# Shaping a nanobody against a transglutaminase-like protein

The surface in question is a mostly helical patch, with adjoining loops, on a transglutaminase-like domain-containing protein from Chromatiaceae. The binder is a 115-residue nanobody. Every structure and binding outcome below is computed, a judgment from modelled interfaces rather than a measurement.

Target sequence: MRLLLAAEPLIEVDSEQIQHIAMLLKEANPMATASAINDWVSNHLQYSGYRRNAIGALAALNHRQGDCTEFAHLFIALARAADLPARTMAGYVLGPTQRPSAAGLHNWAEVLVHARWLIADPQHRLLGDGDGRYLATRRLGVVPEAPWPSEAVRFWVEGDGVSVRMR

Starting nanobody: EVQLVESGGGLVQTGDSLRLSCAASGSWSYYKRLAWFRQAPGKQRELVARVTSSGSINYADFAKVRFTISRDTAKQTVYLQMSSLRPEDTAVYYCAVAAGTDFYWGQGTQVTVSS

Here is the predicted structure of the unmutated complex.
């Protein structure tokens, strides 16, 4: 759990700017804090199109733009600085067809609130259960085992195909 | 555009009290999150006290007993009442607000507590 509160490459939790913003956004309870951070990041950053190389939370903060990775990293940096465990997720956001496609490839955050891993996707202005549309393929960055349930759908390959299961 | 101006700092003795003020330009209706931070020499700025969006007040552990944050909406001013000051309270004190997508600091006011 401590590792999900710590700085890591491109998630500059210890930056003075990140710390100060997080402290001002922090609320009396974890859900309100996560919501404040998600809304703030959603309104602070503009989507800049796909980036081959991530630039990190602090650069995204200063440039006011990024792709899905920068939105997720800035959320995670602020959440960790506000004492909310958070982690980077990669996978698909399903469209109306409910089928994964290359167009649905996405990075987002998960944040631990009241013993549950919620989906935090500030690019899409979403915090919560994701309506079953988030299909996680892997965790990125530091990934200690965490016992708490997650709202993202997980899957594995089974037999000839892919099976999807709610956790 | 928000401008914040802190005042009330100075040189005082251990055990003294000071009241810091922070005046803000613009409309206070945007300023739902207000805070005092401080920065001692060679250290990062640290939270002293804050008012959350719901109006709840939180204090850093070192401030819980000795410091009180308050505000006067009519004067658009936030205060930090500091009592029983100690040499370790020596710092530049900053007022901060989060308004919309922007984050604003004042210029800071120096508090020096001699032993």
């Amino acid at each position: 759990m401590r590792l999900l509160l710590a700085a890591e490459p491109l998630i500059e939790v210890d930056s003075e700017q990140i710390q100060h913003i997080a402290m001002l956004l922090k609320e009396a309870n974890p859900m309100a804090t996560a919501s404040a951070i998600n809304d703030w990041v959603s309104n602070h950053l503009q989507y800049s199109g796909y980036r081959r190389n991530a630039i990190g939370a602090l650069a995204a903060l200063n440039h006011r733009q990024g792709d899905c990775t920068e939105f997720a990293h800035l959320f995670i940096a602020l959440a960790r600085a506000a004492d909310l465990p958070a982690r980077t997720m990669a996978g698909y956001v399903l469209g109306p067809t409910q089928r994964p496609s290359a167009a649905g490839l996405h990075n987002w955050a998960e944040v631990l609130v009241h013993a549950r891993w919620l989906i935090a996707d500030p690019q899409h202005r979403l915090l919560g259960d994701g309506d079953g549309r988030y299909l996680a393929t892997r965790r990125l960055g530091v990934v200690p085992e965490a016992p708490w349930p997650s709202e993202a759908v997980r899957f594995w390959v089974e037999g000839d195909g892919v099976s999807v299961r709610m956790r | 555009e928000v401008q914040l101006v802190e005042s009330g700092g100075g040189l005082v003795q251990t055990g003294d009290s000071l009241r810091l003020s922070c005046a803000a330009s613009g409309s206070w209706s945007y300023y739902k999150r207000l805070a005092w931070f401080r920065q001692a020499p060679g250290k990062q700025r640290e939270l002293v006290a804050r008012v959350t969006s719901s109006g709840s007040i939180n204090y850093a552990d070192f401030a819980k007993v000795r410091f009180t944050i308050s505000r006067d909406t009519a004067k658009q001013t936030v205060y930090l009442q500091m009592s029983s000051l100690r040499p370790e309270d020596t710092a530049v004190y900053y007022c901060a607000v989060a308004a919309g997508t922007d984050f604003y600091w004042g210029q800071g006011t120096q508090v020096t507590v001699s032993s």

Numbering is sequential along each chain, with no antibody scheme. Target residues are labelled as such; all others belong to the binder.

## 1. p.Arg50Trp

The starting design has no reliable placement on the target, so Arg50 in CDR2 has no assignable partners. Changing it to tryptophan is predicted to weaken binding. The variant is also unplaced, leaving no structural explanation.

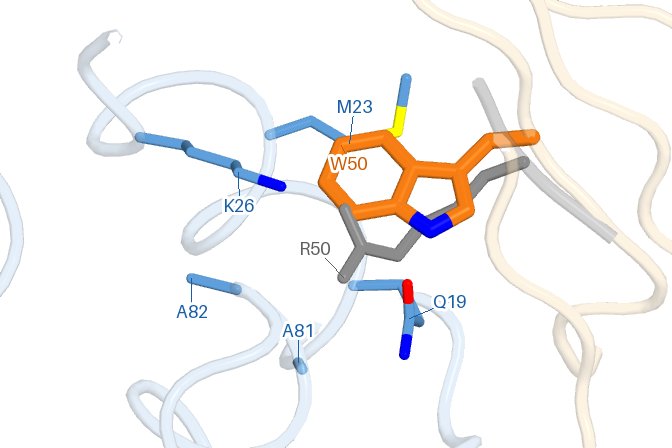
p.Arg50Trp near target Met23 and Lys26, with the old binder overlaid on the new pose (old side chain gray, new orange, target blue). In every panel, a dashed line is a polar contact in that particular model; the text counts only contacts that most of the models share.

## 2. p.Leu34Asp

Leu34 in CDR1 likewise lacks known contacts. Flagging p.Leu34Asp: predicted binding is probably indistinguishable from the starting design's. With neither placed, this says little about charge here.

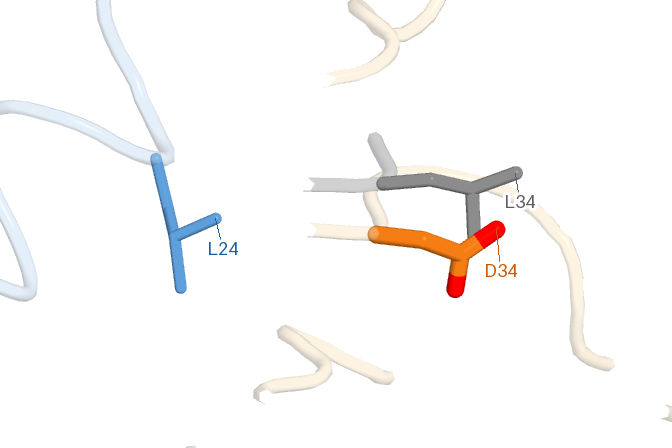
p.Leu34Asp with target Leu24.

## 3. p.Leu34Gly and p.Ala35Ile

These CDR1 neighbours have no established partners. On the matter of p.Leu34Gly with p.Ala35Ile, predicted binding suffers. The placement remains uncertain, and neither change can be singled out.

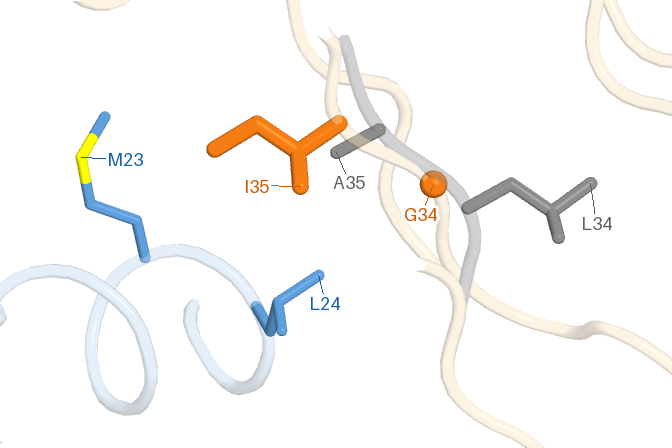
p.Leu34Gly and p.Ala35Ile with target Met23 and Leu24.

## 4. p.Thr101Ile

Thr101 in CDR3 has no assignable contacts either. Under p.Thr101Ile, predicted affinity moves downward. Losing the hydroxyl might matter, but no dependable pose shows it. The starting sequence remains the working design.

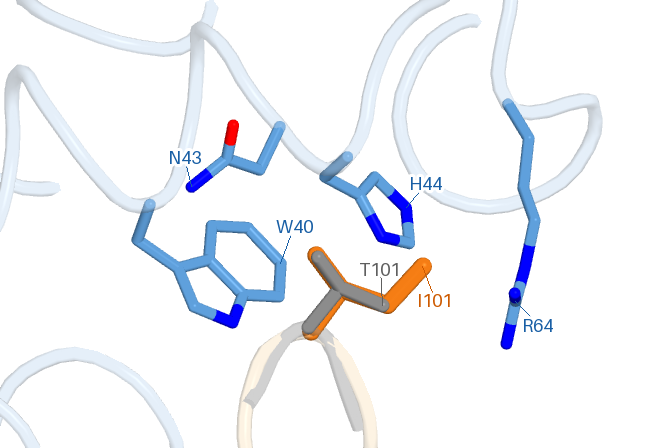
p.Thr101Ile with target Trp40, Asn43, His44 and Arg64.

## 5. p.Asn58Arg

Asn58 sits in CDR2, with no defined partner. The p.Asn58Arg form is predicted to grip the target far more tightly and becomes the working design.

A credible pose appears, with Arg58 hydrogen-bonding to the backbone of target Met23 and lying against target Lys26. Its greater reach probably helps anchor the binder.

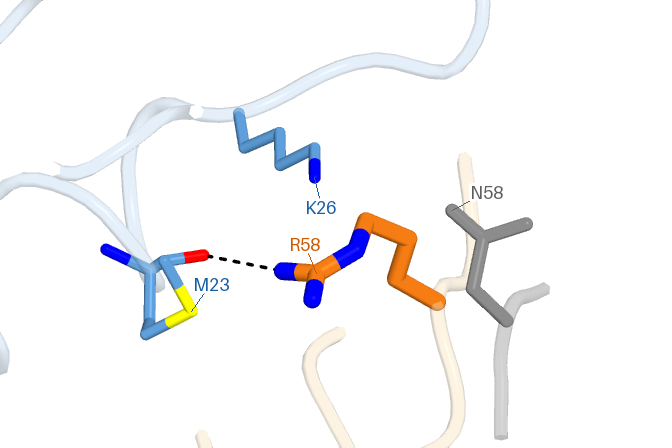
p.Asn58Arg with target Met23 and Lys26.

## 6. p.Ala35Lys

Ala35 in CDR1 just grazes target Leu24. I'd call p.Ala35Lys a big predicted loser for binding. The reliable pose disappears, plausibly because a long, charged side chain fits badly in a tight spot beside a hydrophobic residue.

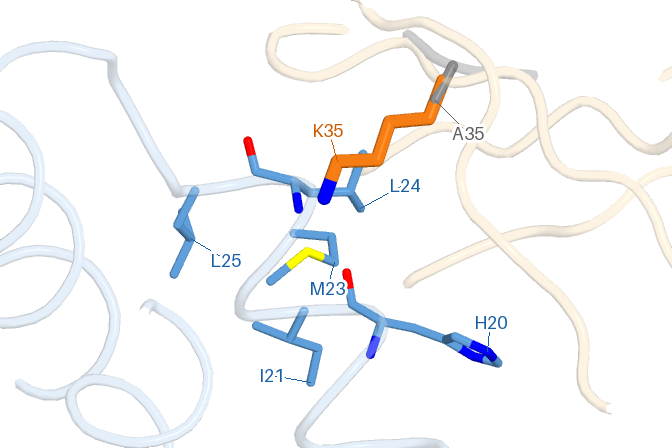
p.Ala35Lys overlaid on the earlier pose, with target His20, Met23 and Leu24.

## 7. p.Arg33Leu and p.Arg50Lys

Arg33 in CDR1 rests against target Leu24 and Leu25 and hydrogen-bonds to the Leu24 backbone. Arg50 contacts target Leu24 and bonds to the backbone there and at target Lys26. Both form salt bridges with target Glu27. Together, p.Arg33Leu and p.Arg50Lys weaken predicted binding.

Leu33 keeps only its contact with target Leu24. Lys50 still bonds to the backbone, but neither salt bridge survives, and Phe37, Leu47 and Arg58 also lose interactions. Leaving target Glu27 without its charge partners may be the cost, though the changes can't be separated.

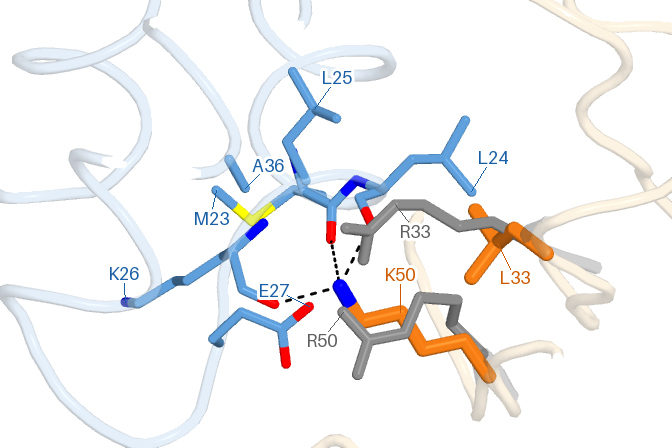
p.Arg33Leu and p.Arg50Lys with target Leu24, Leu25, Lys26 and Glu27.

## 8. p.Ala98Met

Ala98 in CDR3 makes no consistent contact. Flagging p.Ala98Met: probably tighter than the working design in the prediction, so it is carried forward.

Met98 reaches target Leu24, Leu25 and Trp40, and the Thr101 backbone gains a hydrogen bond to that tryptophan. The flexible, nonpolar side chain seems to fill a hydrophobic space that alanine leaves empty.

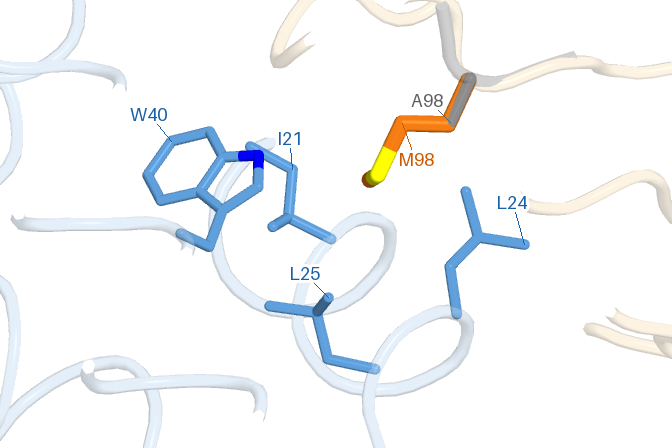
p.Ala98Met with target Ile21, Leu24, Leu25 and Trp40.

## 9. p.Arg50Glu and p.Arg58Gly

Arg50 holds target Leu24, Lys26 and Glu27, while Arg58 bonds to the target Met23 backbone and lies along Lys26, despite their like charges. With p.Arg50Glu and p.Arg58Gly, predicted binding suffers badly.

No trustworthy pose remains. Glutamate would likely repel target Glu27, and glycine removes a side-chain anchor; either could be responsible.

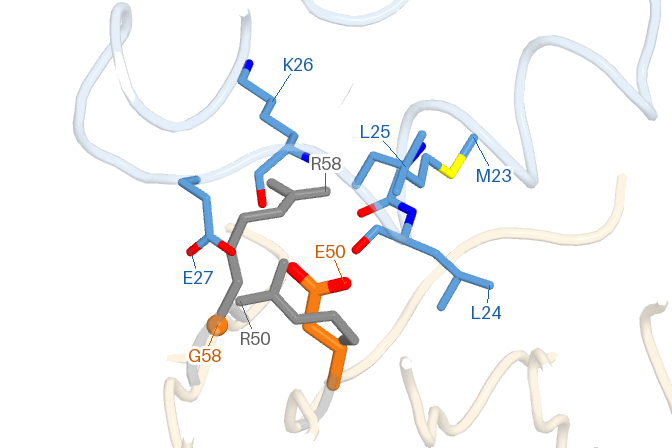
p.Arg50Glu and p.Arg58Gly overlaid on the earlier pose, with target Met23, Lys26 and Glu27.

## 10. p.Arg50Ile

Here Arg50, with its backbone bonds and its salt bridge to target Glu27, changes alone. Under p.Arg50Ile, computed affinity moves downward.

Ile50 still touches target Leu24 but makes none of the polar interactions. Ser56 loses its bond to target Glu27, and Met98 loses target Leu24 and Trp40. New framework contacts from Phe37 and Arg45 evidently don't compensate. Arginine's polar tip appears to matter beyond simply filling space.

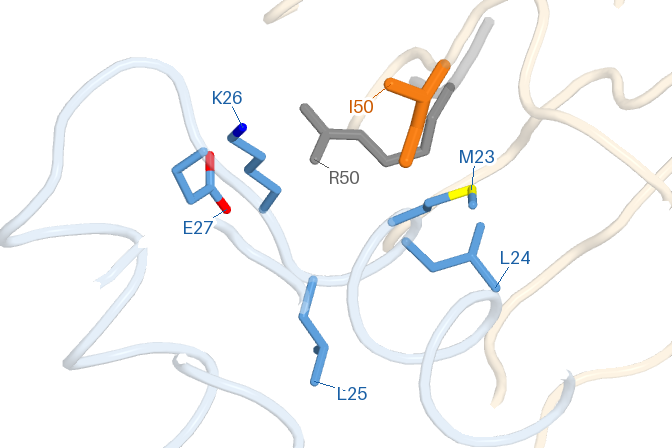
p.Arg50Ile with target Leu24, Lys26 and Glu27.

## 11. p.Arg33Tyr and p.Phe103Leu

Arg33 engages target Leu24, Leu25 and Glu27, and Phe103 in CDR3 leans on target His20 and Leu24. The form with p.Arg33Tyr and p.Phe103Leu is predicted to grip more tightly, and both changes join the working design.

Tyr33 covers both target leucines without the hydrogen bond or salt bridge. Leu103 keeps only target Leu24, framework Arg45 now rests against target His20, and Met98 lets go of target Leu25. The surfaces may nest better, but this design alone can't assign credit.

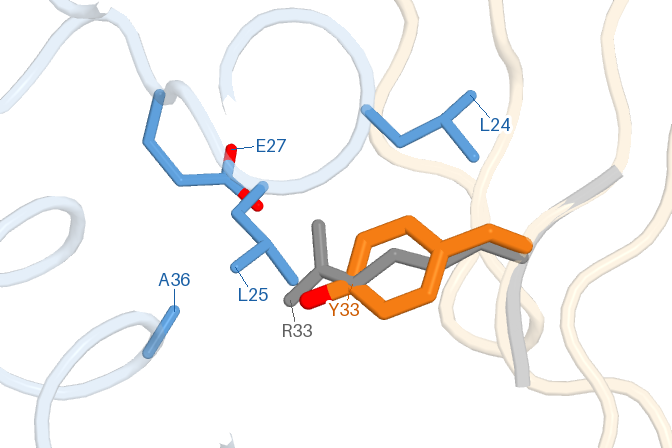
p.Arg33Tyr with target Leu24, Leu25 and Glu27.

## 12. p.Ser56Asn

Ser56 in CDR2 hydrogen-bonds to target Glu27. I'd call p.Ser56Asn neutral for predicted binding, so serine stays. Asn56 only brushes the glutamate, suggesting that this bond contributes little.

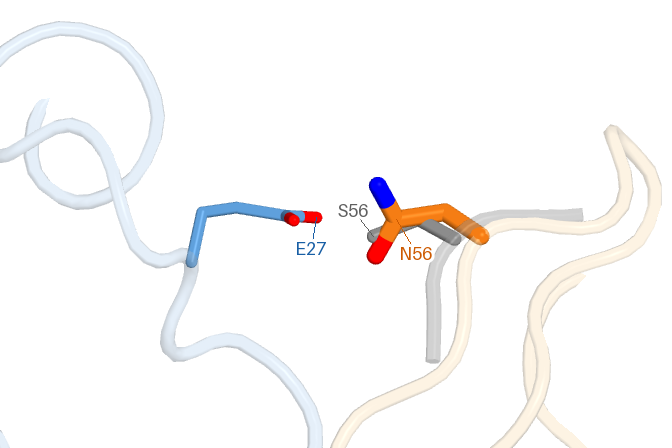
p.Ser56Asn with target Glu27.

## 13. p.Arg58Trp

Arg58 now bonds to the backbone of target Met23 and Lys26, close to the lysine's positive charge. Changing it to tryptophan leaves predicted binding about unchanged, and arginine stays.

Trp58 spreads over target Lys26, Glu27 and Ala28. Broader contact and the removal of a like charge may offset the lost hydrogen bonds. Size looks more important here than charge.

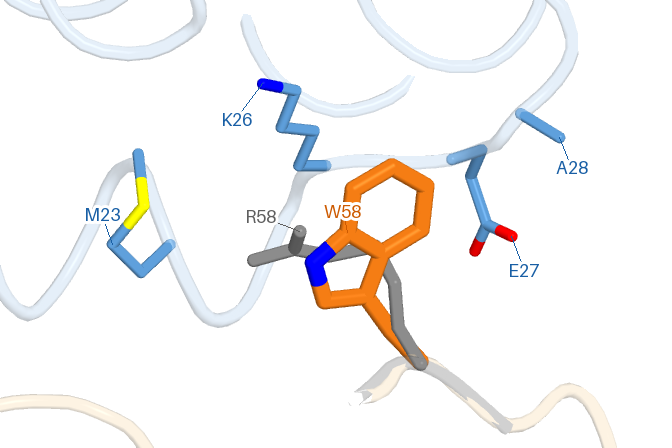
p.Arg58Trp with target Met23, Lys26, Glu27 and Ala28.

## 14. p.Tyr33Arg

Tyr33 lies across target Leu24 and Leu25. Flagging the reversion p.Tyr33Arg: its predicted binding is probably indistinguishable from the working design's, which keeps tyrosine.

Arg33 recovers its backbone bond to target Leu24 and salt bridge to target Glu27, and Met98 regains target Leu25. Since the reversion costs nothing evident, the gain in design 11 probably comes from p.Phe103Leu.

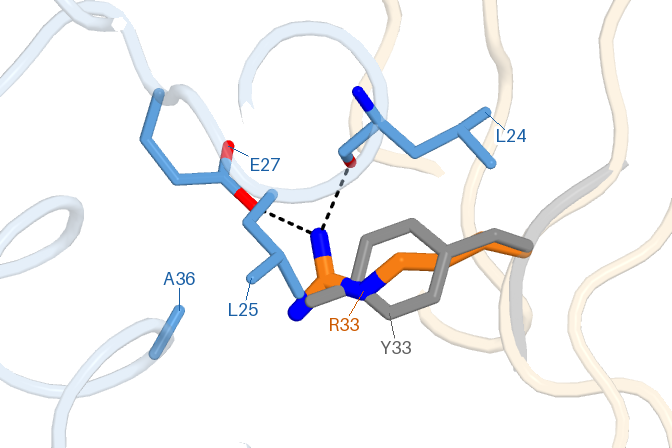
p.Tyr33Arg with target Leu24, Leu25 and Glu27.

## 15. p.Tyr30Ser and p.Ser56Asn

Tyr30 in CDR1 has no persistent contact, and Ser56 bonds to target Glu27. On the matter of p.Tyr30Ser with p.Ser56Asn, predicted binding is essentially unaffected, and neither is kept. Ser30 also stays clear of the target, while Asn56 again skims the glutamate. Both positions look peripheral.

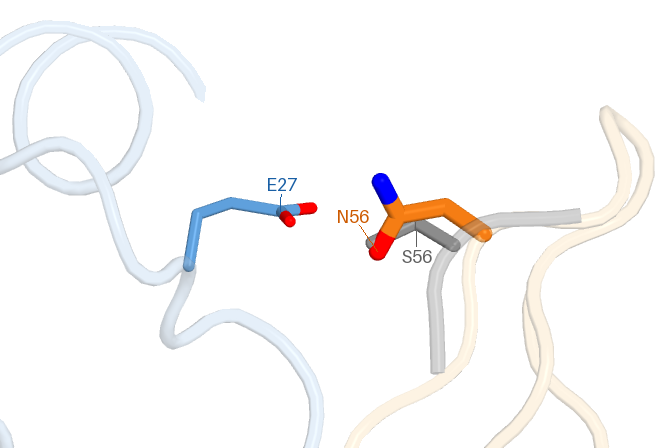
p.Ser56Asn with target Glu27.

## 16. p.Tyr33Trp and p.Arg50Leu

Tyr33 covers target Leu24 and Leu25, and Arg50 supplies backbone bonds and the salt bridge to target Glu27. Under p.Tyr33Trp with p.Arg50Leu, predicted affinity drops sharply.

The binder no longer has a dependable placement. Design 10 makes the loss of Arg50 a likely contributor, and the bulkier Trp33 may add crowding, though it is untested alone.

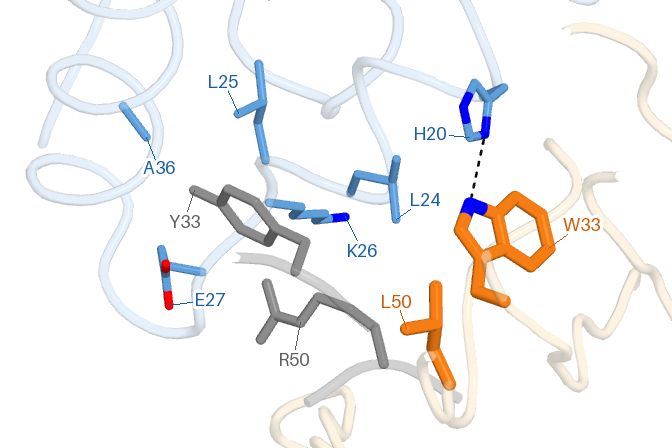
p.Tyr33Trp and p.Arg50Leu with target Leu24, Leu25, Lys26 and Glu27.

## 17. p.Tyr33His

The starting point is again Tyr33 against target Leu24 and Leu25. The p.Tyr33His form is predicted to grip about as tightly, so tyrosine remains. His33 gives up target Leu25 but touches Leu24 and bonds to its backbone, apparently an even trade.

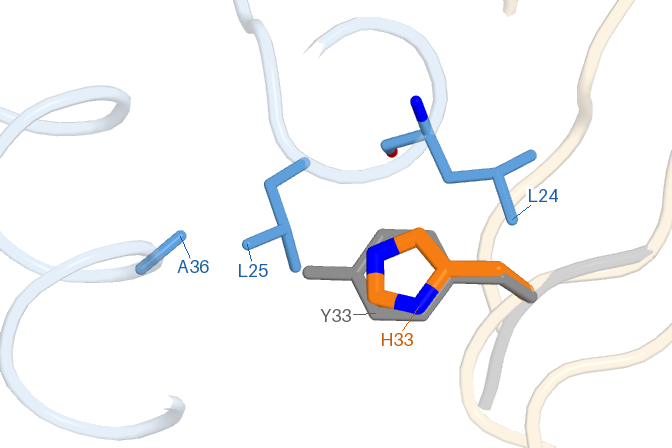
p.Tyr33His with target Leu24 and Leu25.

## What the predictions favor

The best overall is design 11, carrying p.Arg33Tyr, p.Asn58Arg, p.Ala98Met and p.Phe103Leu. Its interface is confidently modelled, and its predicted binding is far better than the starting design's.

Final nanobody: EVQLVESGGGLVQTGDSLRLSCAASGSWSYYKYLAWFRQAPGKQRELVARVTSSGSIRYADFAKVRFTISRDTAKQTVYLQMSSLRPEDTAVYYCAVMAGTDLYWGQGTQVTVSS

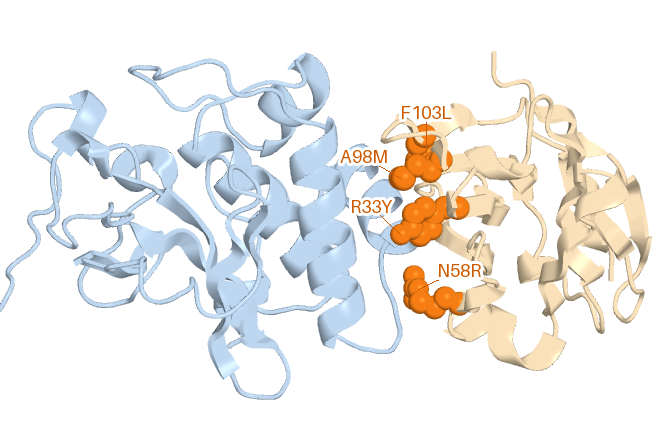
The final complex, with the target pale blue, the binder pale orange and side chains that differ from the start as orange spheres.

Target Leu24 is the hub, surrounded by binder Tyr33, Phe37, Arg50, Met98 and Leu103. The predictions favor methionine over alanine at 98, where it also reaches target Ile21 and Trp40, and probably leucine over phenylalanine at 103. Position 33 accepts tyrosine, arginine or histidine.

Along target Met23 to Glu27, they favor arginine at 50 for backbone hydrogen bonds and the salt bridge, and a large side chain at 58, either arginine or tryptophan. Positions 30 and 56 look forgiving.

Thr101 meets target Trp40, Asn43 and His44, Asp102 pairs with target Arg64, and framework Phe37, Arg45 and Trp105 surround target His20. These are modelled contacts whose individual worth is largely untested.

The predictions argue against enlarging Ala35, especially to lysine, against isoleucine at 101, and above all against replacing Arg50: every design that does so, alone or with another change, is predicted to bind less well.